# Design review: a nanobody against sigma-70 region 4

Target, region 4 of sigma-70 from Anaerotignum: MTLEELREAQKISRDIIKLLDEKDKAEAAGDLAEVERLYHDMRICNYKLRTIKAAIDRIPDLRIRTAAICRYLLDMSWRDVAQHLGQEETPDGIRAALERHIRKCGGMYDE

Starting nanobody (VHH): QVQLVESGGGSVQAGGSLRLSCAASGSTYSIRSMGWFRQAPGKEREGVAALASWILDTYYADSVKGRFTVSLDNAKNTVYLQMNSLKPEDTALYYCAASDKRSYDFLNPKLYDYWGQGTQVTVSA

Predicted structure:
């Protein structure tokens, strides 16, 4: 797993979030056919994430695994990631720790 | 506001099956996940199974994998828990819960704001 793969996953996650917003609007309007079509598109996007989700799940350090989920699967800002992890975390600190971990262990998780 | 109503609890012998239902009403289009939790006497409430509607994914506690299946009927805003191969240690009060937050920590009861009343499941040896 590489940082490039994580950034690609983040782009897909943004697409899912956009589709979810459109699904909420369609559901509020009672357009059930559009809701179903949007769910279909979300399933396609989520399937593309299957490999990266498995790789993230294999990260043994809970702090680093949580940061990867928040940043790349939930599209949270580094500020929000640090706040989620706790008062002693800083945005630059957790970003640097995560990126260092991924670069050091990237080939180990990929095969 | 979301209201959750559970049903389907009861008594069954070990090896048996039960199907729990949780009907959601109110502002259900804001729901991002629904989950099943259980609490045995003298123990902490624990996550059993969850469905993340916002990413179309399911999660299970290790103790129930392969035996329990969570599913969603979008038309009825109802989540189900199919419980197969039940064991005496599955005996607990089962709760349905819902959250309007996006998260991947779906088996954490602290992420859930809306709770049902609970339904008892008793598995005899």
């Amino acid at each position: 797993m590489t940082l490039e793969e994580l950034r690609e996953a983040q782009k897909i996650s943004r697409d899912i979030i956009k589709l979810l917003d459109e699904k909420d609007k369609a559901e509020a309007a009672g357009d059930l056919a559009e809701v179903e079509r949007l769910y279909h598109d979300m399933r396609i996007c989520n399937y593309k994430l299957r490999t990266i989700k498995a790789a993230i799940d294999r990260i043994p350090d809970l702090r680093i695994r949580t940061a990867a989920i928040c940043r790349y699967l939930l599209d949270m800002s580094w500020r929000d990631v640090a706040q989620h992890l706790g008062q002693e975390e800083t945005p630059d600190g957790i970003r640097a720790a995560l990126e260092r971990h991924i670069r050091k262990c990237g080939g180990m998780y990929d095969e | 506001q979301v209201q959750l109503v559970e049903s389907g609890g009861g008594s069954v012998q070990a090896g048996g099956s039960l199907r729990l239902s949780c009907a959601a009403s109110g502002s259900t289009y804001s729901i991002r996940s629904m989950g099943w939790f259980r609490q045995a006497p003298g123990k902490e409430r624990e996550g059993v199974a969850a469905l993340a509607s916002w990413i179309l994914d399911t999660y299970y506690a290790d103790s129930v994998k392969g035996r329990f299946t969570v599913s969603l009927d979008n038309a009825k805003n109802t989540v189900y828990l199919q419980m197969n191969s039940l064991k005496p240690e599955d005996t607990a009060l089962y709760y349905c819960a819902a959250s309007d937050k996006r998260s991947y920590d779906f088996l954490n009861p602290k992420l859930y704001d809306y709770w049902g009343q609970g339904t008892q499941v008793t598995v005899s040896a």

The site is a largely helical surface, with hydrophobic residues such as I17, L20, I69 and L74 alongside charged ones such as K23, D24, E27 and K53. All three CDR loops of the starting binder reach it. Residues are numbered sequentially along each chain, not by an antibody scheme.

Every structure here is a model, and every effect on binding is predicted from such models rather than measured. Each variant is built on and compared with the template, the best design so far. Changes always refer to the binder.

## CDR1 and CDR2 around target L20

The first variant is S53N+W54S, in CDR2. Binder S53 only grazes target Y39, while W54 rests on target L20 and L74. The pair is predicted to weaken binding. The model finds no reliable placement for it, so new contacts cannot be read. Removing a large aromatic ring from two leucines plausibly costs hydrophobic burial, but the asparagine may share the blame.

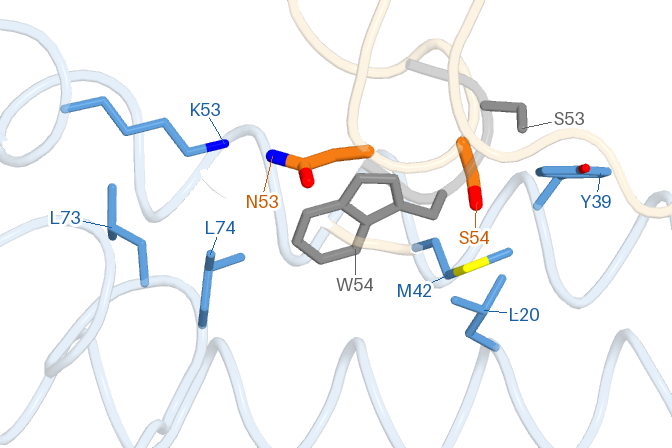
S53N+W54S near target L20, Y39 and L74, with old side chains gray, new ones orange and target residues blue. Here and below, any dashes link polar atoms that lie close in one sampled model; the text goes by what most predictions agree on, which may be fewer bonds.

R32I+L56W alters both loops. In CDR1, R32 lies against target L20 and forms a salt bridge with D24, close to the like charge of K23. In CDR2, L56 contacts target Y39, M42 and R43. This variant is predicted to bind worse, and its pose is uncertain. Isoleucine cannot pair with D24, and tryptophan may be too bulky for the leucine's place.

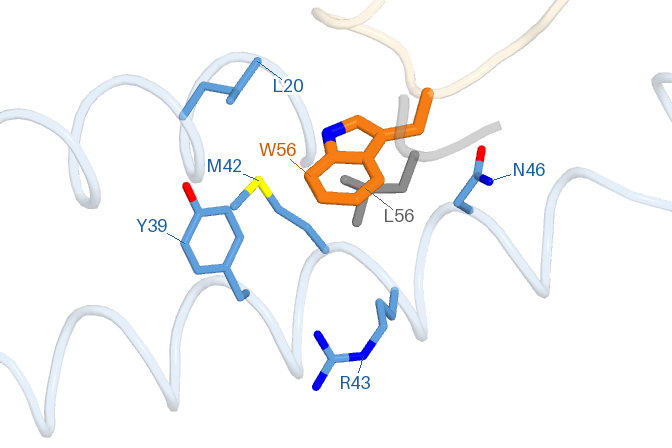
L56W with target Y39, M42 and R43.

R32Y+S53N replaces the same arginine, along with the serine at the edge of target Y39. The combination is predicted to be damaging. No dependable pose emerges, and the lost positive charge is only one possible cause.

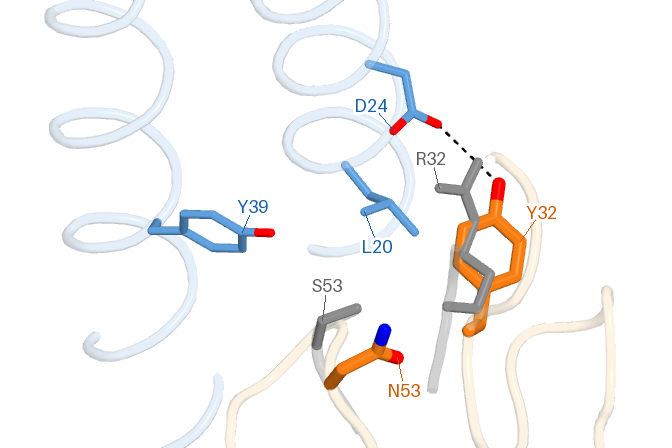
R32Y+S53N with target L20, D24 and Y39.

R32H tests the position facing target L20 and D24 on its own. It is predicted to destabilize the complex, and the binder's placement is again unresolved. Histidine is shorter than arginine and mostly neutral, so it probably cannot maintain the salt bridge.

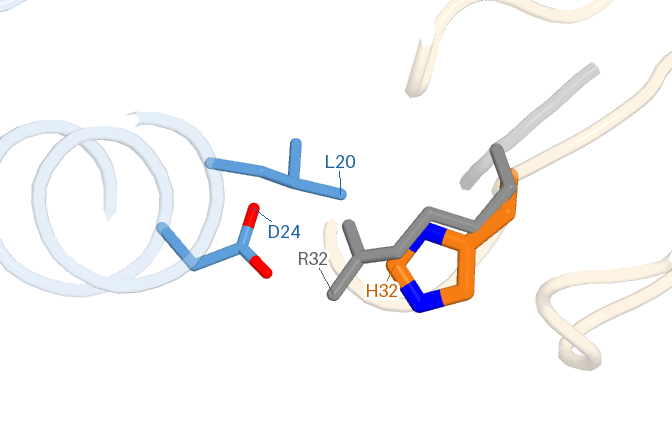
R32H beside target L20 and D24.

R32I, now alone, puts a branched hydrocarbon at that L20 and D24 contact. The prediction is weaker binding, with no trustworthy pose. Isoleucine might suit L20, but it offers the carboxylate of D24 no partner.

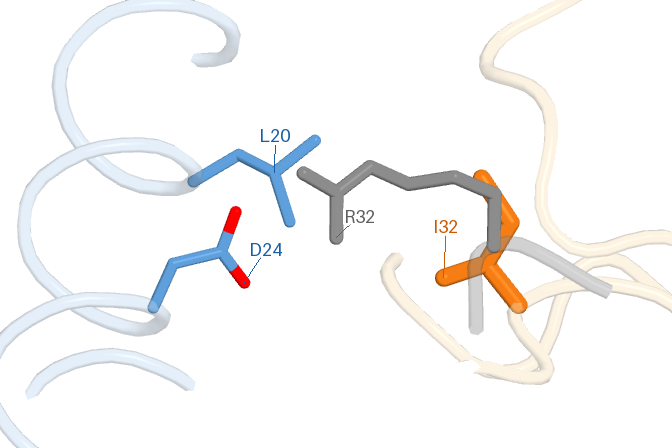
R32I beside target L20 and D24.

R32L tries a differently branched side chain against the same two residues. It too is predicted to bind worse and cannot be placed with confidence. These single changes suggest that arginine does two jobs, laying its aliphatic stem on target L20 while its charged tip reaches D24. The starting design remains the template.

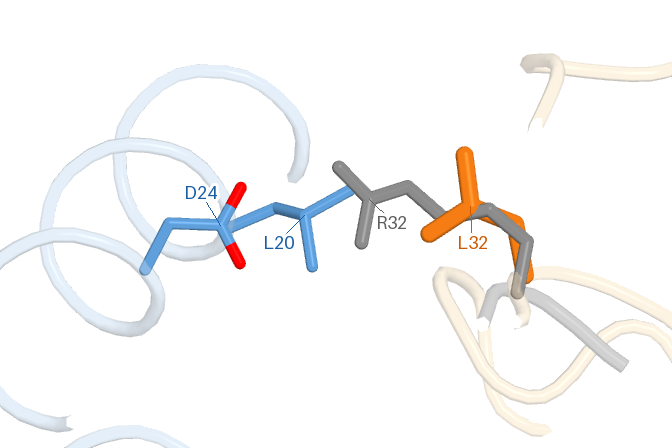
R32L beside target L20 and D24.

## CDR2 and CDR3, from target N46 to H84

L56E+Y104P replaces the leucine on target Y39, M42 and R43, together with the CDR3 tyrosine on target I69 and L74. The variant is predicted to bind far better and becomes the template.

The binder shifts: E56 now lies against target N46, and P104 against C70, M76 and H84. The backbones of binder W54 and I55 gain hydrogen bonds to target N46 and K53, respectively. These gains apparently outweigh the loss of binder D57's salt bridge with target K53 and the approach of binder K65 to the like-charged target R65. The new seating probably explains the benefit, which cannot be assigned to either change alone.

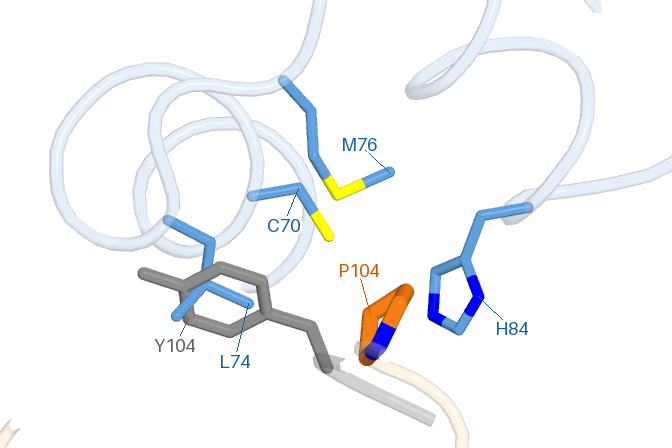
Y104P with target C70, L74, M76 and H84, the old binder laid onto the new pose.

P104T exchanges the proline that sits on target C70, M76 and H84. It is predicted to be severely damaging, and the model no longer settles on a pose. Proline restricts the backbone and presents a compact nonpolar ring, so threonine may sacrifice both loop shape and fit.

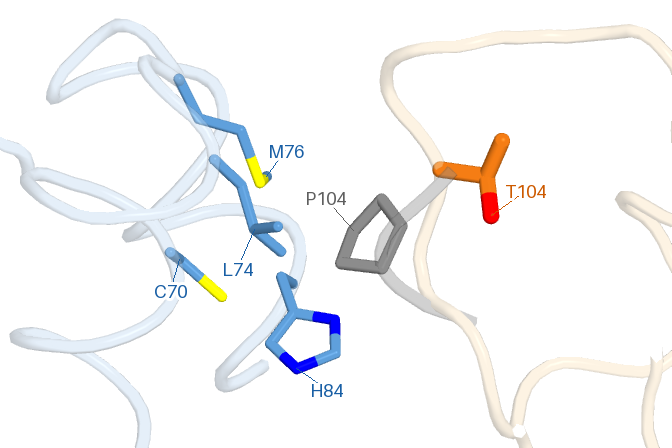
P104T with target C70, M76 and H84.

S53T adds a methyl group to a CDR2 residue with no consistent target contact in this template. It is predicted to stabilize the complex and is carried forward. T53 makes no lasting contact either, so the contacts do not explain the gain. Its branched side chain might help hold the loop's shape.

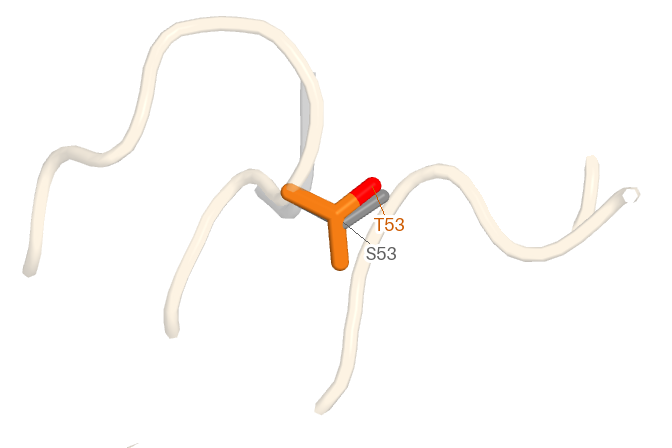
S53T, with no target residue close enough to be drawn.

D57L+D100T removes two acidic groups. Binder D57 in CDR2 rests against target K53, while D100 in CDR3 has no persistent partner. The pair is predicted to be advantageous and joins the template.

L57 just brushes target I69, L73 and L74, and T100 still makes no regular contact. Binder W54 gains packing on target I17, and I55 on I16, while Y29 trades its contact with target E27 for a hydrogen bond to E36. Leucine may suit this hydrophobic neighborhood better than aspartate, although neither change is tested separately.

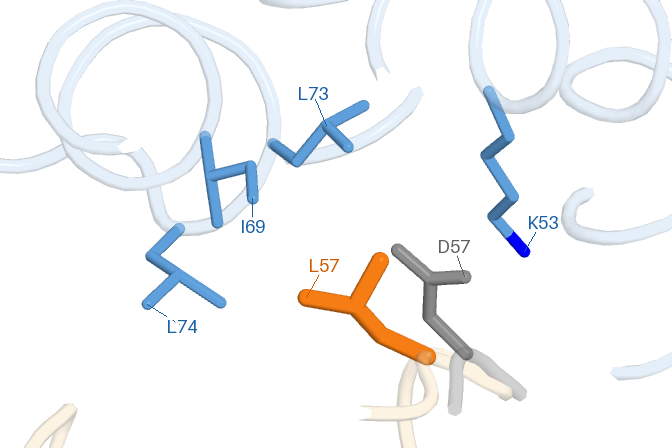
D57L with target K53, I69, L73 and L74.

## The CDR1 edge and the H84 contact

Y29T shrinks a well-connected CDR1 residue. Y29 packs against target V35, E36 and Y39, hydrogen-bonds to E36, and makes backbone hydrogen bonds with K23 and Y39. The change is predicted to weaken binding and is set aside.

The pose moves, leaving T29 against target D24. Binder R32 slides to target I17 and loses both L20 and its D24 salt bridge. New contacts from binder W54 to target S13 and from I55 to L49 seem not to compensate. The cost may lie as much in displacing R32 as in losing the ring.

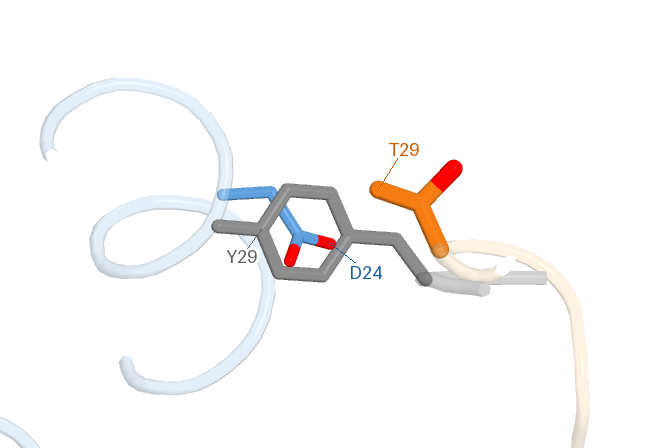
Y29T with target D24, the old binder laid onto the new pose.

D105Q alters the CDR3 aspartate that hydrogen-bonds to target H84. It is predicted to be tolerated, with no real gain, so the template keeps D105. Glutamine packs against H84 instead, suggesting that this particular hydrogen bond is replaceable.

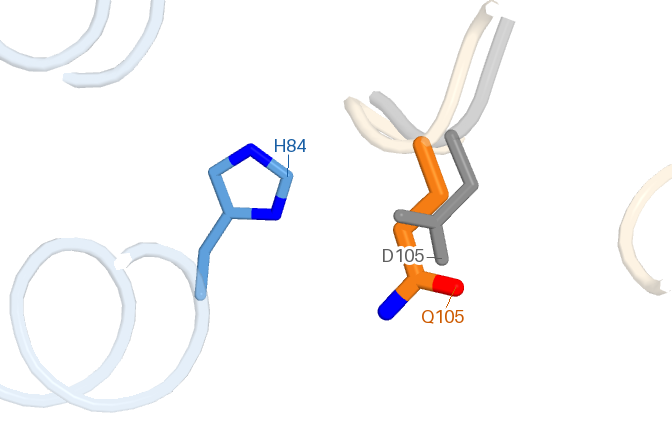
D105Q beside target H84.

## The central contacts and the loop flanks

R32M+I55V changes the arginine on target L20 and D24, and trims the CDR2 isoleucine that touches target I16 and bonds through its backbone to K53. This variant is predicted to bind far worse.

M32 finds no stable partner, whereas V55 keeps the backbone bond and rests on target S13 and L49. The pose shifts, and binder Y29 loses its interactions with target K23, V35 and E36, settling on D24. Losing arginine is the likelier cause, given the earlier changes at 32, but valine may contribute.

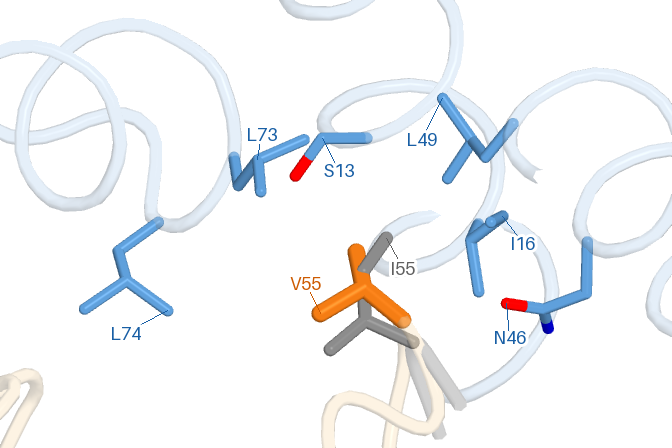
I55V with target S13, I16 and L49.

L57R+P104H replaces the leucine skimming target I69, L73 and L74 and the proline on target M76 and H84. It is predicted to destabilize the complex and is not kept.

H104 retains both of proline's partners. R57 packs on target I69 and L73 and forms a salt bridge with target D57, but binder K65 loses its own bridge to that aspartate. Binder I55 also leaves target I16, and E56 loses a backbone hydrogen bond to K53, while S30 gains a hydrogen bond to E27. The new salt bridge may merely displace an existing one, and histidine may loosen CDR3.

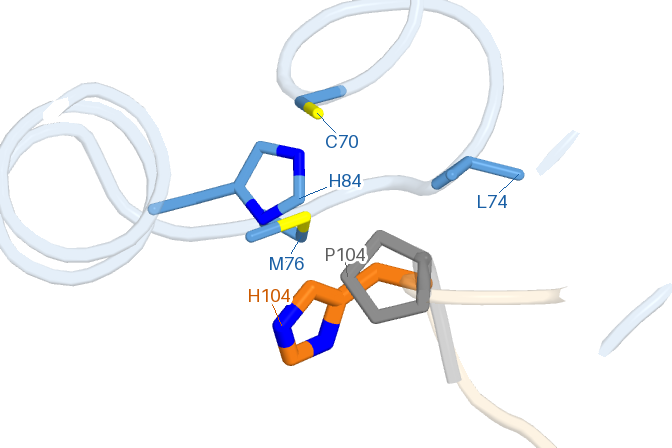
P104H with target M76 and H84.

D113G removes a CDR3 side chain that has no sustained contact with the target. Predicted binding is essentially unchanged, and the template stays as it is. Glycine makes no regular contact either, consistent with a position outside the interface.

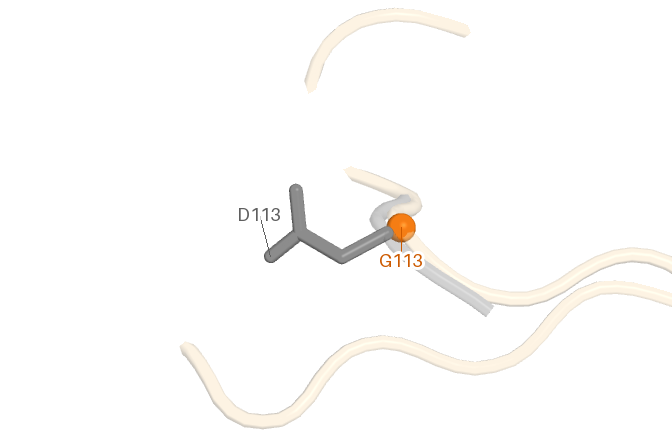
D113G, with no target residue near enough to be drawn.

Y29T+Y59I replaces two tyrosines: Y29, with its network around target K23, V35, E36 and Y39, and Y59 in CDR2, which lies on target I69. Together they are predicted to strengthen binding, and both are kept.

T29 preserves the backbone hydrogen bond to target K23, and both packs on and hydrogen-bonds to E27. I59 has only marginal contact with target I69. Binder I55 gains target L49, while W54 loses I17 and both lose I16. Unlike with Y29T alone, R32 stays on target L20 and D24. The smaller residue at 59 may permit a seating that suits threonine, but Y59I is never tested by itself.

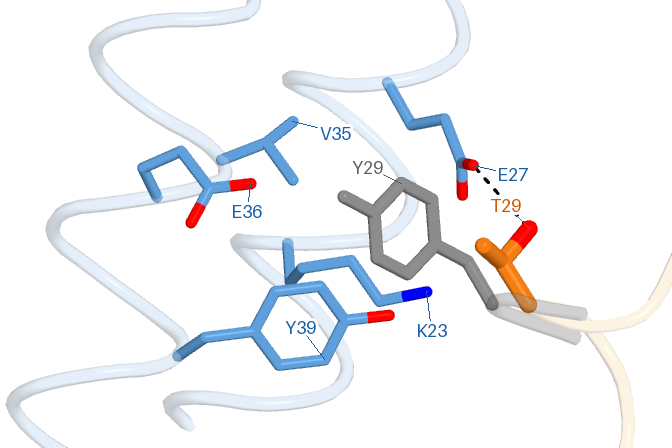
Y29T with target K23, E27, V35, E36 and Y39.

## What the target wants

The best design carries Y29T+S53T+L56E+D57L+Y59I+D100T+Y104P. It has a confidently modelled interface and is predicted to bind far better than the start.

Final sequence: QVQLVESGGGSVQAGGSLRLSCAASGSTTSIRSMGWFRQAPGKEREGVAALATWIELTIYADSVKGRFTVSLDNAKNTVYLQMNSLKPEDTALYYCAASTKRSPDFLNPKLYDYWGQGTQVTVSA

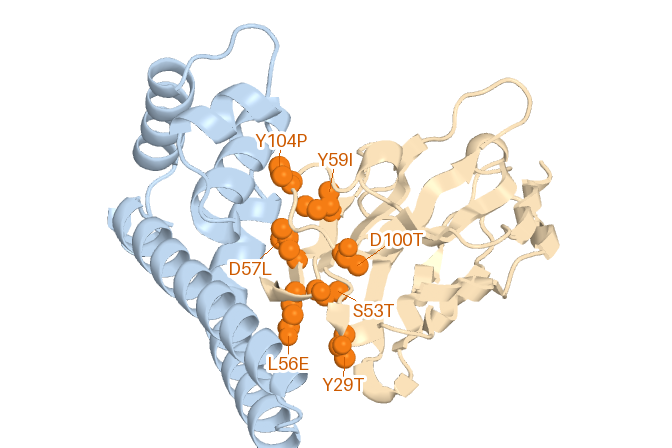
The final complex, target pale blue and binder pale orange, with side chains that differ from the start as orange spheres.

The predictions favor arginine at binder position 32, spanning target L20 and D24, and a compact proline at 104 against target M76 and H84. Between them, the model places hydrophobic side chains: binder W54 on target L20 and L74, I55 on S13 and L49, and F106 on L74. The backbone of binder residues 54 to 56 hydrogen-bonds to target N46 and K53, with E56 resting on N46. The framework also participates, through salt bridges from binder D62 to target R65 and from binder K65 to target D57.

Threonine is favored at binder position 53, while E56, L57 and T100 are supported only as parts of pairs. A small hydrogen-bonding residue at 29 suits target E27, but is favored only alongside I59. Position 105 accepts glutamine, and 113 accepts glycine.

The predictions argue against uncharged replacements for R32, threonine at 104, and changes that pull R32 away from target D24. They also caution against S53N+W54S and L57R+P104H, the latter showing that a new salt bridge need not help when existing contacts are lost with it.